Client: The target is a Knr4/Smi1-like domain-containing protein.

Target sequence: MKKILKKISETAIKQGEFSFTPEQSEAKWLGNQPATLAEIEEAEARLGLTLPDDYKDFLLITNGFTTPNEHVDPSFSRINDVAFLKDVDPQLIEIWTENIELLDVAVKLARSIIVGGRDEEQYFLLIPPVIENADWEYWKFASWIPGEDPYEGLENYFINVLDFLKSA

Starting minibinder: SMRAYLPIIYIIYFKYGFEEVKKMSEEELKEVVRETLEKQKERGVPSYLNYTEEDVERVAKYMIEKQKKQEERRRR

Here is the predicted structure of the unmutated complex.
Amino acid sequence: MKKILKKISETAIKQGEFSFTPEQSEAKWLGNQPATLAEIEEAEARLGLTLPDDYKDFLLITNGFTTPNEHVDPSFSRINDVAFLKDVDPQLIEIWTENIELLDVAVKLARSIIVGGRDEEQYFLLIPPVIENADWEYWKFASWIPGEDPYEGLENYFINVLDFLKSA
Amino acid sequence: SMRAYLPIIYIIYFKYGFEEVKKMSEEELKEVVRETLEKQKERGVPSYLNYTEEDVERVAKYMIEKQKKQEERRRR
Repeated sequence: MKKILKKISETAIKQGEFSFTPEQSEAKWLGNQPATLAEIEEAEARLGLTLPDDYKDFLLITNGFTTPNEHVDPSFSRINDVAFLKDVDPQLIEIWTENIELLDVAVKLARSIIVGGRDEEQYFLLIPPVIENADWEYWKFASWIPGEDPYEGLENYFINVLDFLKSA
Repeated sequence: SMRAYLPIIYIIYFKYGFEEVKKMSEEELKEVVRETLEKQKERGVPSYLNYTEEDVERVAKYMIEKQKKQEERRRR
């Protein structure tokens, strides 16, 4: 995980195709300081659920991350800004629920937490399981196009981000 | 607001696939949008009961604009 995030950061800053802060450019790092265990535990208490280990491991590397090309690949928020999608964008869930063809998606949106893309064109969602101890789902979600597919984990997402940069 | 029409766009891409939609002319896309809206209207979806031809045109133009942004990615 950490090596991929460093490679994304270095590659994107070296290419110069996207805008970053002076601090990011000087440090060649698009992440932040790690979250503390206390910050993660406080967020779990606030949300009333246990976050998946994959996401907590990411937070212990960096509390949020600026992805290059934010129009396509959502940036990840700091843990203190993570919330249920229903509290951030209830209108999206309402309009999906009105369409019977989309009810399977709407039910998942209604359970999801938004961990990235809050002010961007695509969201990154973590969808808790209905059945205790089942796997969480990791979705890049664009409301205007299906097939912004589920990822098996965050490493798979960030590998995709890196591959995009290398193909430029 | 375009937000009420995002499910229509999603349904179209789900039905035809992204690559097939990219091949459509603006007029072909308008026809598909109109057909999709009409089907949802016939099912009684409240957001679409009173859609207009102007709405059809706005949805089609929005989809074309989003496709241009997706092409800038160089991966599809």

Consultant: Every structure and binding effect discussed here is inferred by computation, not observed.

Client: The first step changes binder phenylalanine 14 to tyrosine and tyrosine 48 to tryptophan. The originals only graze target Pro146 and Asn99, respectively. Is predicted binding lower or higher afterward?

Consultant: Lower, so the starting design remains the incumbent, our best so far. No reliable bound arrangement emerges. Both side chains grow and may be harder to accommodate, but such faint contacts explain little.

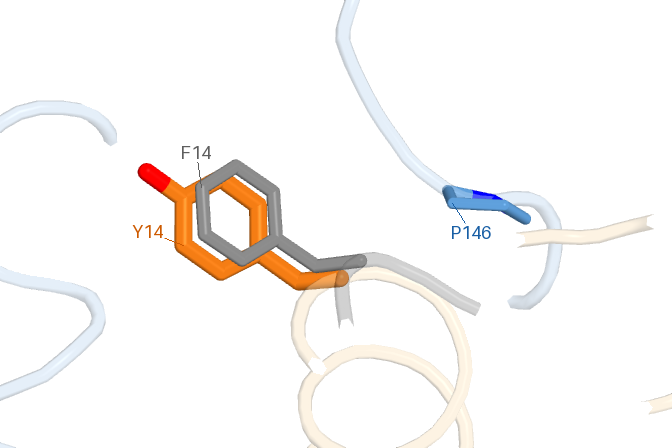
Phenylalanine 14 to tyrosine near target Pro146, with the old side chain gray, the new one orange and the target blue. In every panel, a dashed line is a polar contact in that particular model; the text follows the consensus of the predictions, so the two can differ.

Client: Binder Tyr10 rests against target Trp96, Leu102, Phe141 and Pro146, and binder Phe18 against target Ile145. How would tyrosine 10 to phenylalanine with phenylalanine 18 to glycine fare?

Consultant: Likely far worse than the incumbent, with no dependable placement on the target. Glycine removes a hydrophobic contact and may loosen the second helix, though the missing tyrosine hydroxyl could also matter.

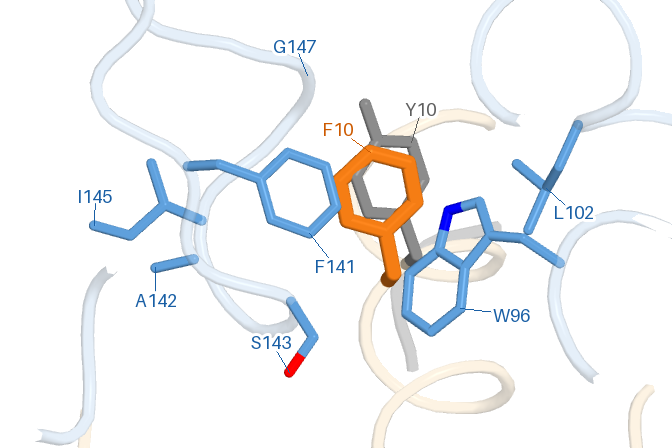
Tyrosine 10 to phenylalanine among target Trp96, Leu102 and Phe141.

Client: Binder Arg3 forms a salt bridge with target Asp89 and a hydrogen bond with Gln91, while binder Arg43 lies against and pairs with target Glu101. Can arginine 3 to methionine plus arginine 43 to glycine out-bind the incumbent?

Consultant: No, it is predicted to fall short, and the complex becomes uncertain. Removing two positive partners of acidic target residues is a plausible cause, but their shares cannot be separated.

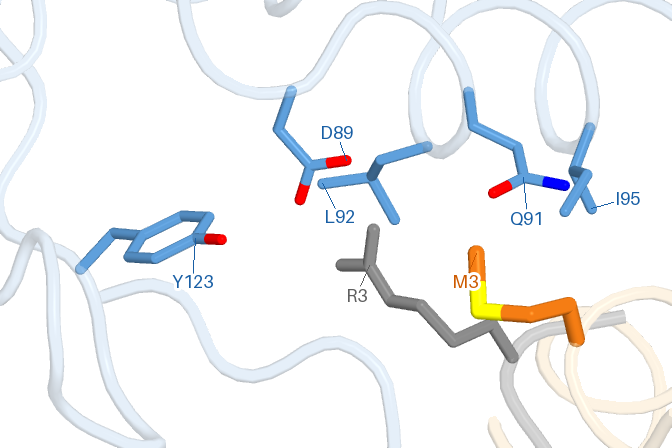
Arginine 3 to methionine beside target Asp89 and Gln91.

Client: Next come tyrosine 10 to methionine and serine 47 to proline. The tyrosine occupies the target's hydrophobic patch around Trp96, and the serine hydrogen-bonds to target Glu98. Is this predicted to strengthen or weaken binding?

Consultant: To weaken it, leaving no trustworthy pose. Flexible methionine may substitute poorly for a flat ring, and proline lacks serine's hydrogen-bond donors while constraining the loop.

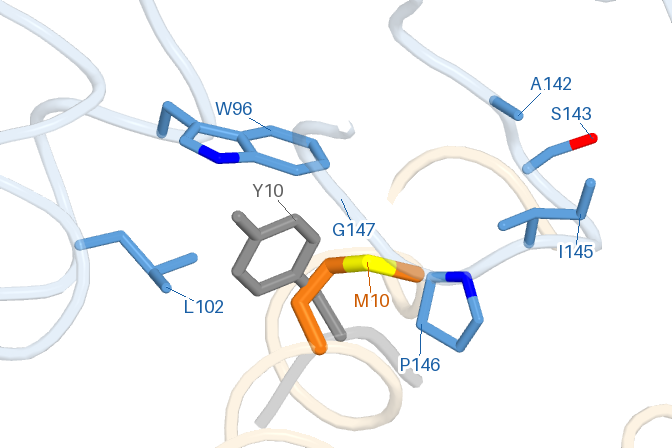
Tyrosine 10 to methionine near target Trp96, Leu102 and Pro146.

Client: Binder Leu6 contacts target Trp96 and Ser143, and binder Pro7 meets target Ile95, Trp96, Asn99 and Leu102. Is modelled binding lower or higher after leucine 6 to methionine and proline 7 to isoleucine?

Consultant: Much lower, and the binder cannot be placed with confidence. Both replacements are hydrophobic, which suggests that this stretch of the first helix needs a particular shape as well.

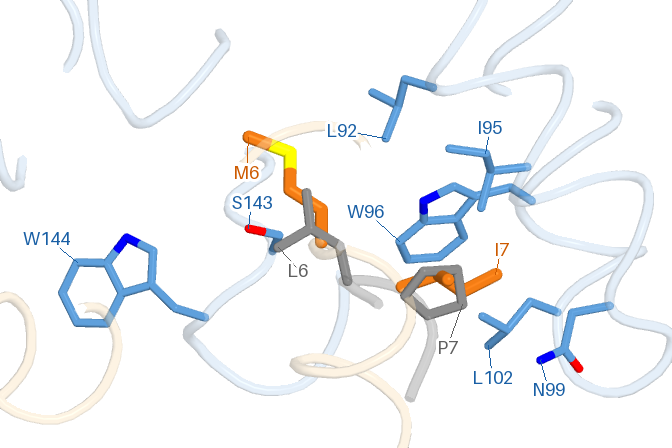
Leucine 6 to methionine and proline 7 to isoleucine facing target Ile95, Trp96 and Ser143.

Client: Binder Tyr13 lies across target Trp144, Ile145 and Pro146. Were the binder to carry tyrosine 13 to valine, how would it fare?

Consultant: Likely better, and this becomes the incumbent. Val13 keeps only the contact with target Pro146, while binder Arg76 gains a salt bridge to target Glu17. A smaller side chain may let the binder settle more comfortably, although the contacts alone do not establish that.

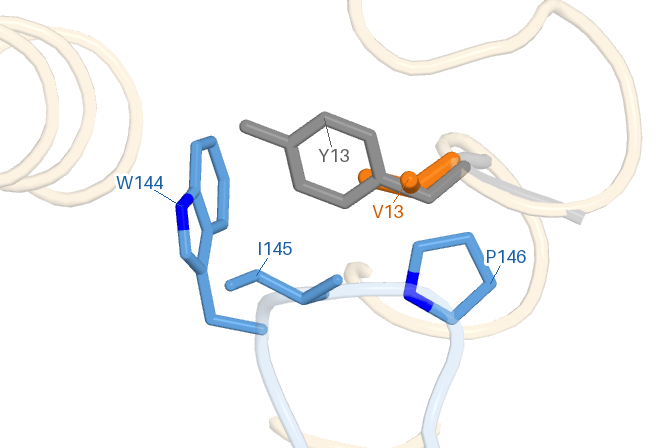
Tyrosine 13 to valine beside target Trp144, Ile145 and Pro146.

Client: Binder Tyr10 now touches target Trp96, Leu102, Pro146 and Gly147 and hydrogen-bonds to Glu148. Binder Gln70 brushes target Trp144 and Ile145. Can tyrosine 10 to phenylalanine with glutamine 70 to glutamate beat the incumbent?

Consultant: No, predicted binding is weaker. Phe10 stays in the patch without the hydrogen bond, Glu70 approaches the target's negative Asp149, and the binder's Arg76 bridge disappears. Lost polar contacts or charge repulsion could contribute.

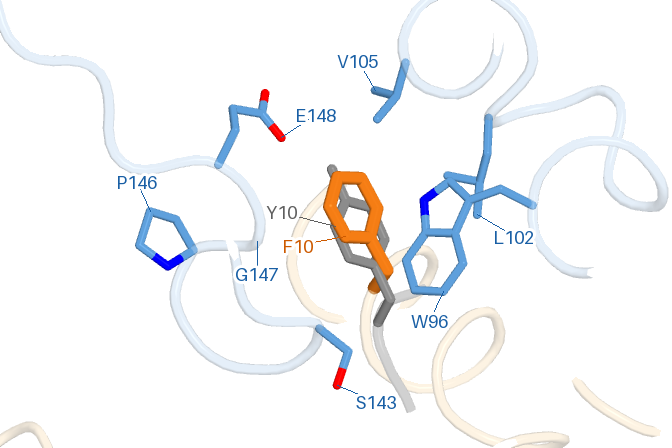
Tyrosine 10 to phenylalanine with target Trp96, Leu102 and Glu148.

Client: Binder Leu6 still sits against target Trp96 and Ser143, and binder Lys39 pairs with target Glu101. Should leucine 6 to methionine with lysine 39 to arginine strengthen or weaken binding?

Consultant: It is predicted to weaken it. Met6 keeps the same partners and binder Pro7 gains target Asn99, but Arg39 finds no lasting contact and the binder's Arg76 bridge is lost. Keeping a charge apparently does not guarantee the geometry for a salt bridge.

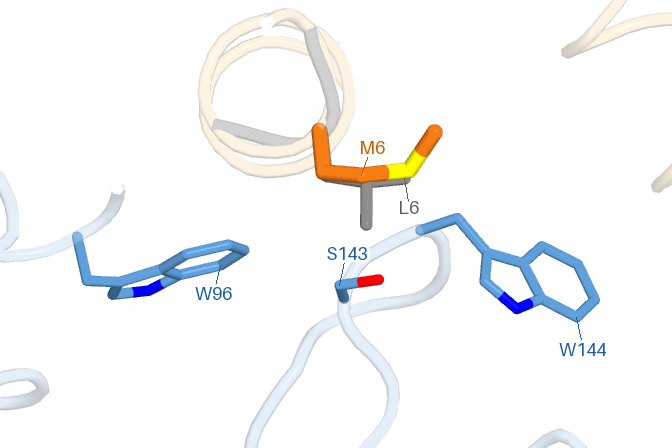
Leucine 6 to methionine near target Trp96, Ser143 and Trp144.

Client: Take arginine 3 to asparagine and tyrosine 10 to alanine. The arginine holds target Asp89 and Gln91, and the tyrosine spans the target's Trp96 patch and Glu148. Is computed binding lower or higher?

Consultant: Far lower, with no convincing complex. Asparagine is short and neutral, and alanine cannot fill a ring's space, so two anchors probably go at once.

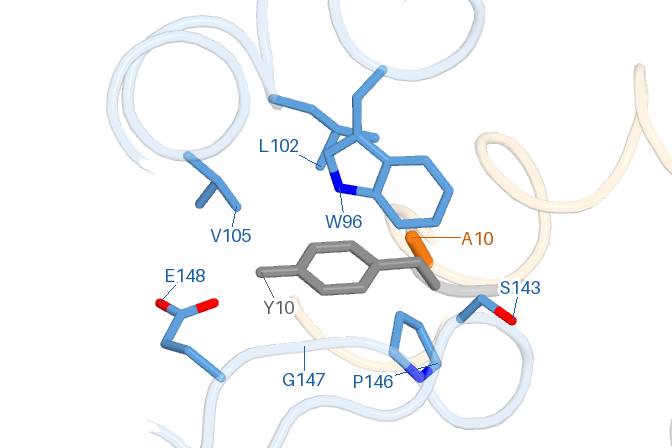
Tyrosine 10 to alanine among target Trp96, Pro146 and Glu148.

Client: How would tyrosine 10 to phenylalanine fare alone, given the tyrosine's packing and its bond to target Glu148?

Consultant: Likely worse than the incumbent. Phe10 retains target Trp96, Leu102, Pro146 and Gly147, but loses the hydrogen bond. This isolates the hydroxyl and suggests that it contributes beyond the ring's packing.

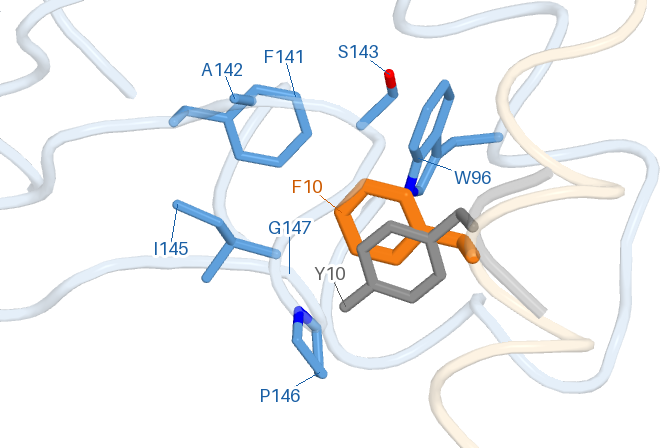
Tyrosine 10 to phenylalanine beside target Trp96, Pro146 and Gly147.

Client: Binder Ile9 leans on target Trp144, and binder Arg74 just reaches target Phe164. Can isoleucine 9 to glutamine with arginine 74 to lysine out-bind the incumbent?

Consultant: No, it is predicted to fall far short, without a reliable pose. A polar amide may be costly to bury against the target's tryptophan. The lysine swap looks milder, but cannot be excluded.

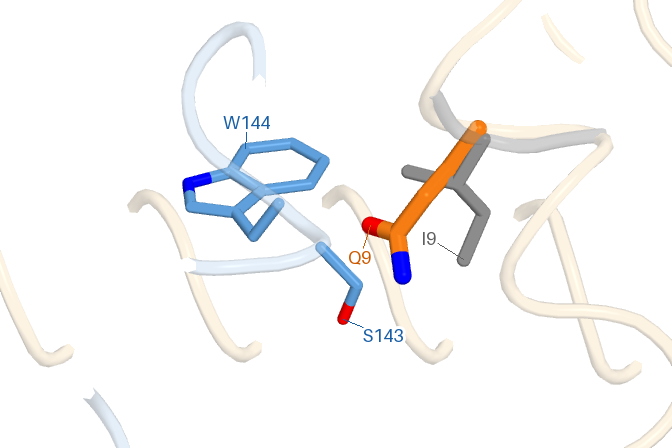
Isoleucine 9 to glutamine, overlaid on the earlier design's pose, near target Ser143 and Trp144.

Client: Neither Phe14 nor Glu72 of the incumbent touches the target consistently. Is phenylalanine 14 to arginine with glutamate 72 to leucine predicted to strengthen or weaken binding?

Consultant: To strengthen it, so both join Val13 in the incumbent. Arg14 forms a salt bridge with target Asp104, Leu72 has no steady partner, and the binder's Arg76 bridge goes. The new charge pair is the likeliest explanation, though neither mutation is tested alone.

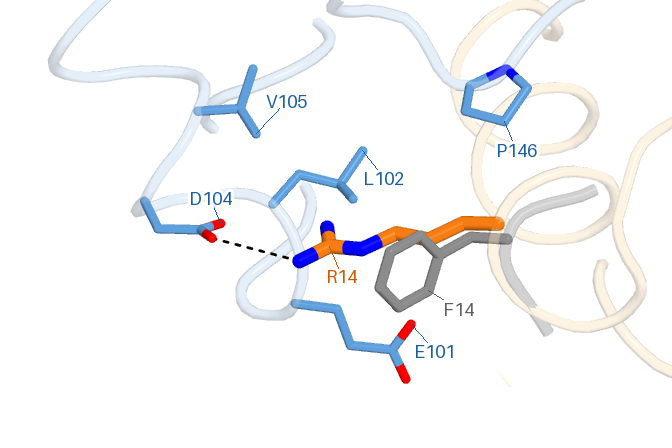
Phenylalanine 14 to arginine near target Glu101, Leu102 and Asp104.

Client: Binder Ile9 contacts target Trp144, while binder Gln40 skims target Asn99 and Glu101. Is expected binding lower or higher after isoleucine 9 to alanine and glutamine 40 to lysine?

Consultant: Higher, and both are carried forward. Lys40 hydrogen-bonds to target Asn99 and pairs with Glu101, while Ala9 only grazes target Ser143. Binder Ile11 gains target Asn99 and Glu101, and binder Tyr10 trades target Gly147 for Ser143. Binder Lys39 loses its bridge to that glutamate, and Arg43 its packing there. Lys40 may be the better-placed partner, or alanine may permit a closer fit.

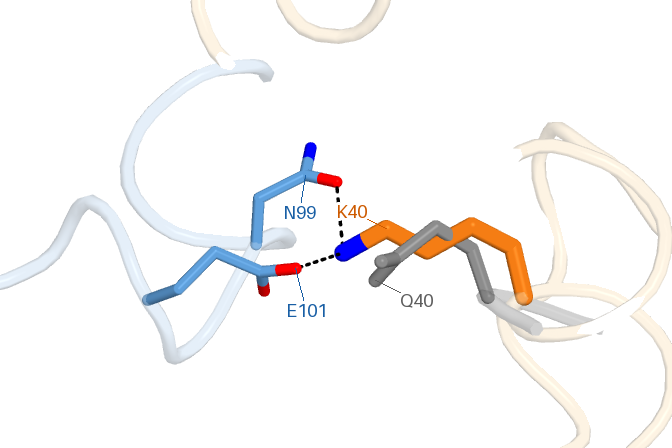
Glutamine 40 to lysine facing target Asn99 and Glu101.

Client: Binder Gln70 now rests on target Trp144 and Ile145. Were the binder to carry glutamine 70 to glutamate, how would it fare?

Consultant: Likely on par with the incumbent, which keeps its glutamine. Glu70 retains only target Ile145, so this position's contact with Trp144 seems to matter little.

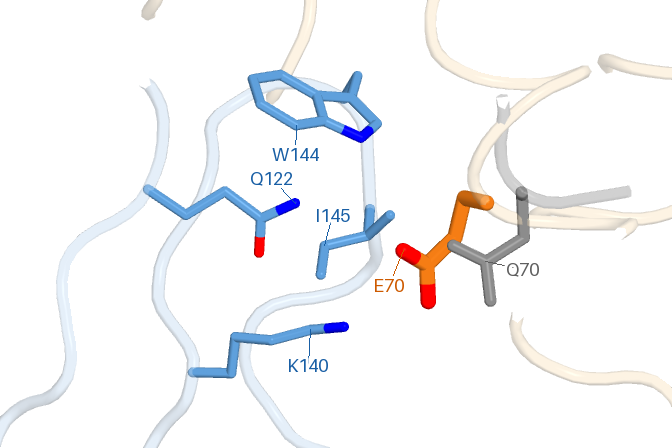
Glutamine 70 to glutamate, with the old binder overlaid on the new pose, near target Lys140, Trp144 and Ile145.

Client: Binder Ala9 lightly touches target Ser143, while binder Tyr62 hydrogen-bonds to that serine and lies against target Trp144. Can alanine 9 to phenylalanine with tyrosine 62 to tryptophan beat the incumbent?

Consultant: No, it falls short in the prediction. Both new rings meet target Trp144 and binder Arg43 bridges to target Glu101, but position 62 loses its hydrogen bond and binder Gln70 leaves target Ile145. The lost bond or crowding may outweigh the gains.

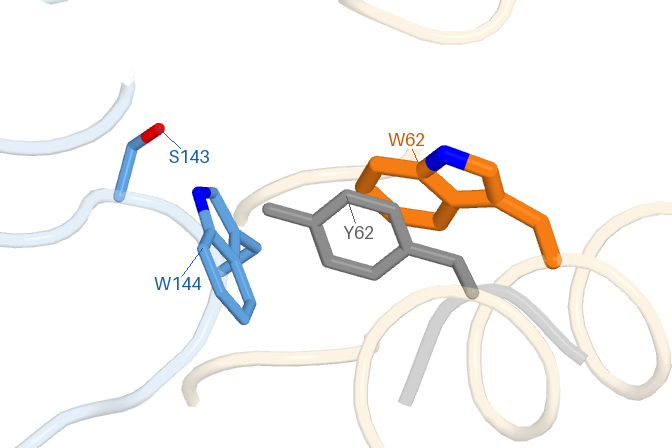
Tyrosine 62 to tryptophan beside target Ser143 and Trp144.

Client: Which design is best overall?

Consultant: The one carrying Ala9, Val13, Arg14, Lys40 and Leu72, which has a confidently modelled interface and is predicted to bind far better than the start.

Its sequence: SMRAYLPIAYIIVRKYGFEEVKKMSEEELKEVVRETLEKKKERGVPSYLNYTEEDVERVAKYMIEKQKKQELRRRR

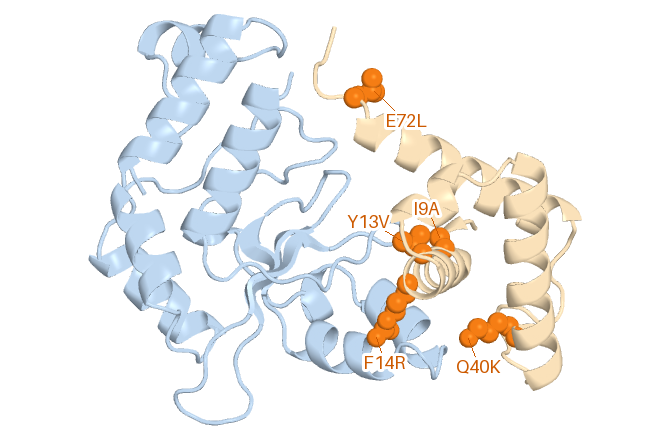
The final complex, with the target pale blue, the binder pale orange and side chains that differ from the start as orange spheres.

Client: What does this target want from a binder?

Consultant: The predictions favor a first helix fitted closely to the target's hydrophobic patch around Trp96 and Leu102, using binder Leu6, Pro7, Ile11 and especially Tyr10, whose hydroxyl reaches target Glu148. A compact valine suits position 13, and binder Phe18 covers target Ile145.

Around that center, they favor positive side chains facing the target's acids: Arg3 to Asp89, Arg14 to Asp104 and Glu148, Lys40 to Glu101, and Lys66 and Lys69 to Glu121. Binder Ser47 and Tyr62 add hydrogen bonds to target Glu98 and Ser143, respectively.

They argue against replacing binder Tyr10. More tentatively, since those mutations come in pairs, they discourage reshaping positions 6 and 7, removing Arg3, putting glycine in the contacting helices, or placing glutamine or extra rings beside target Trp144.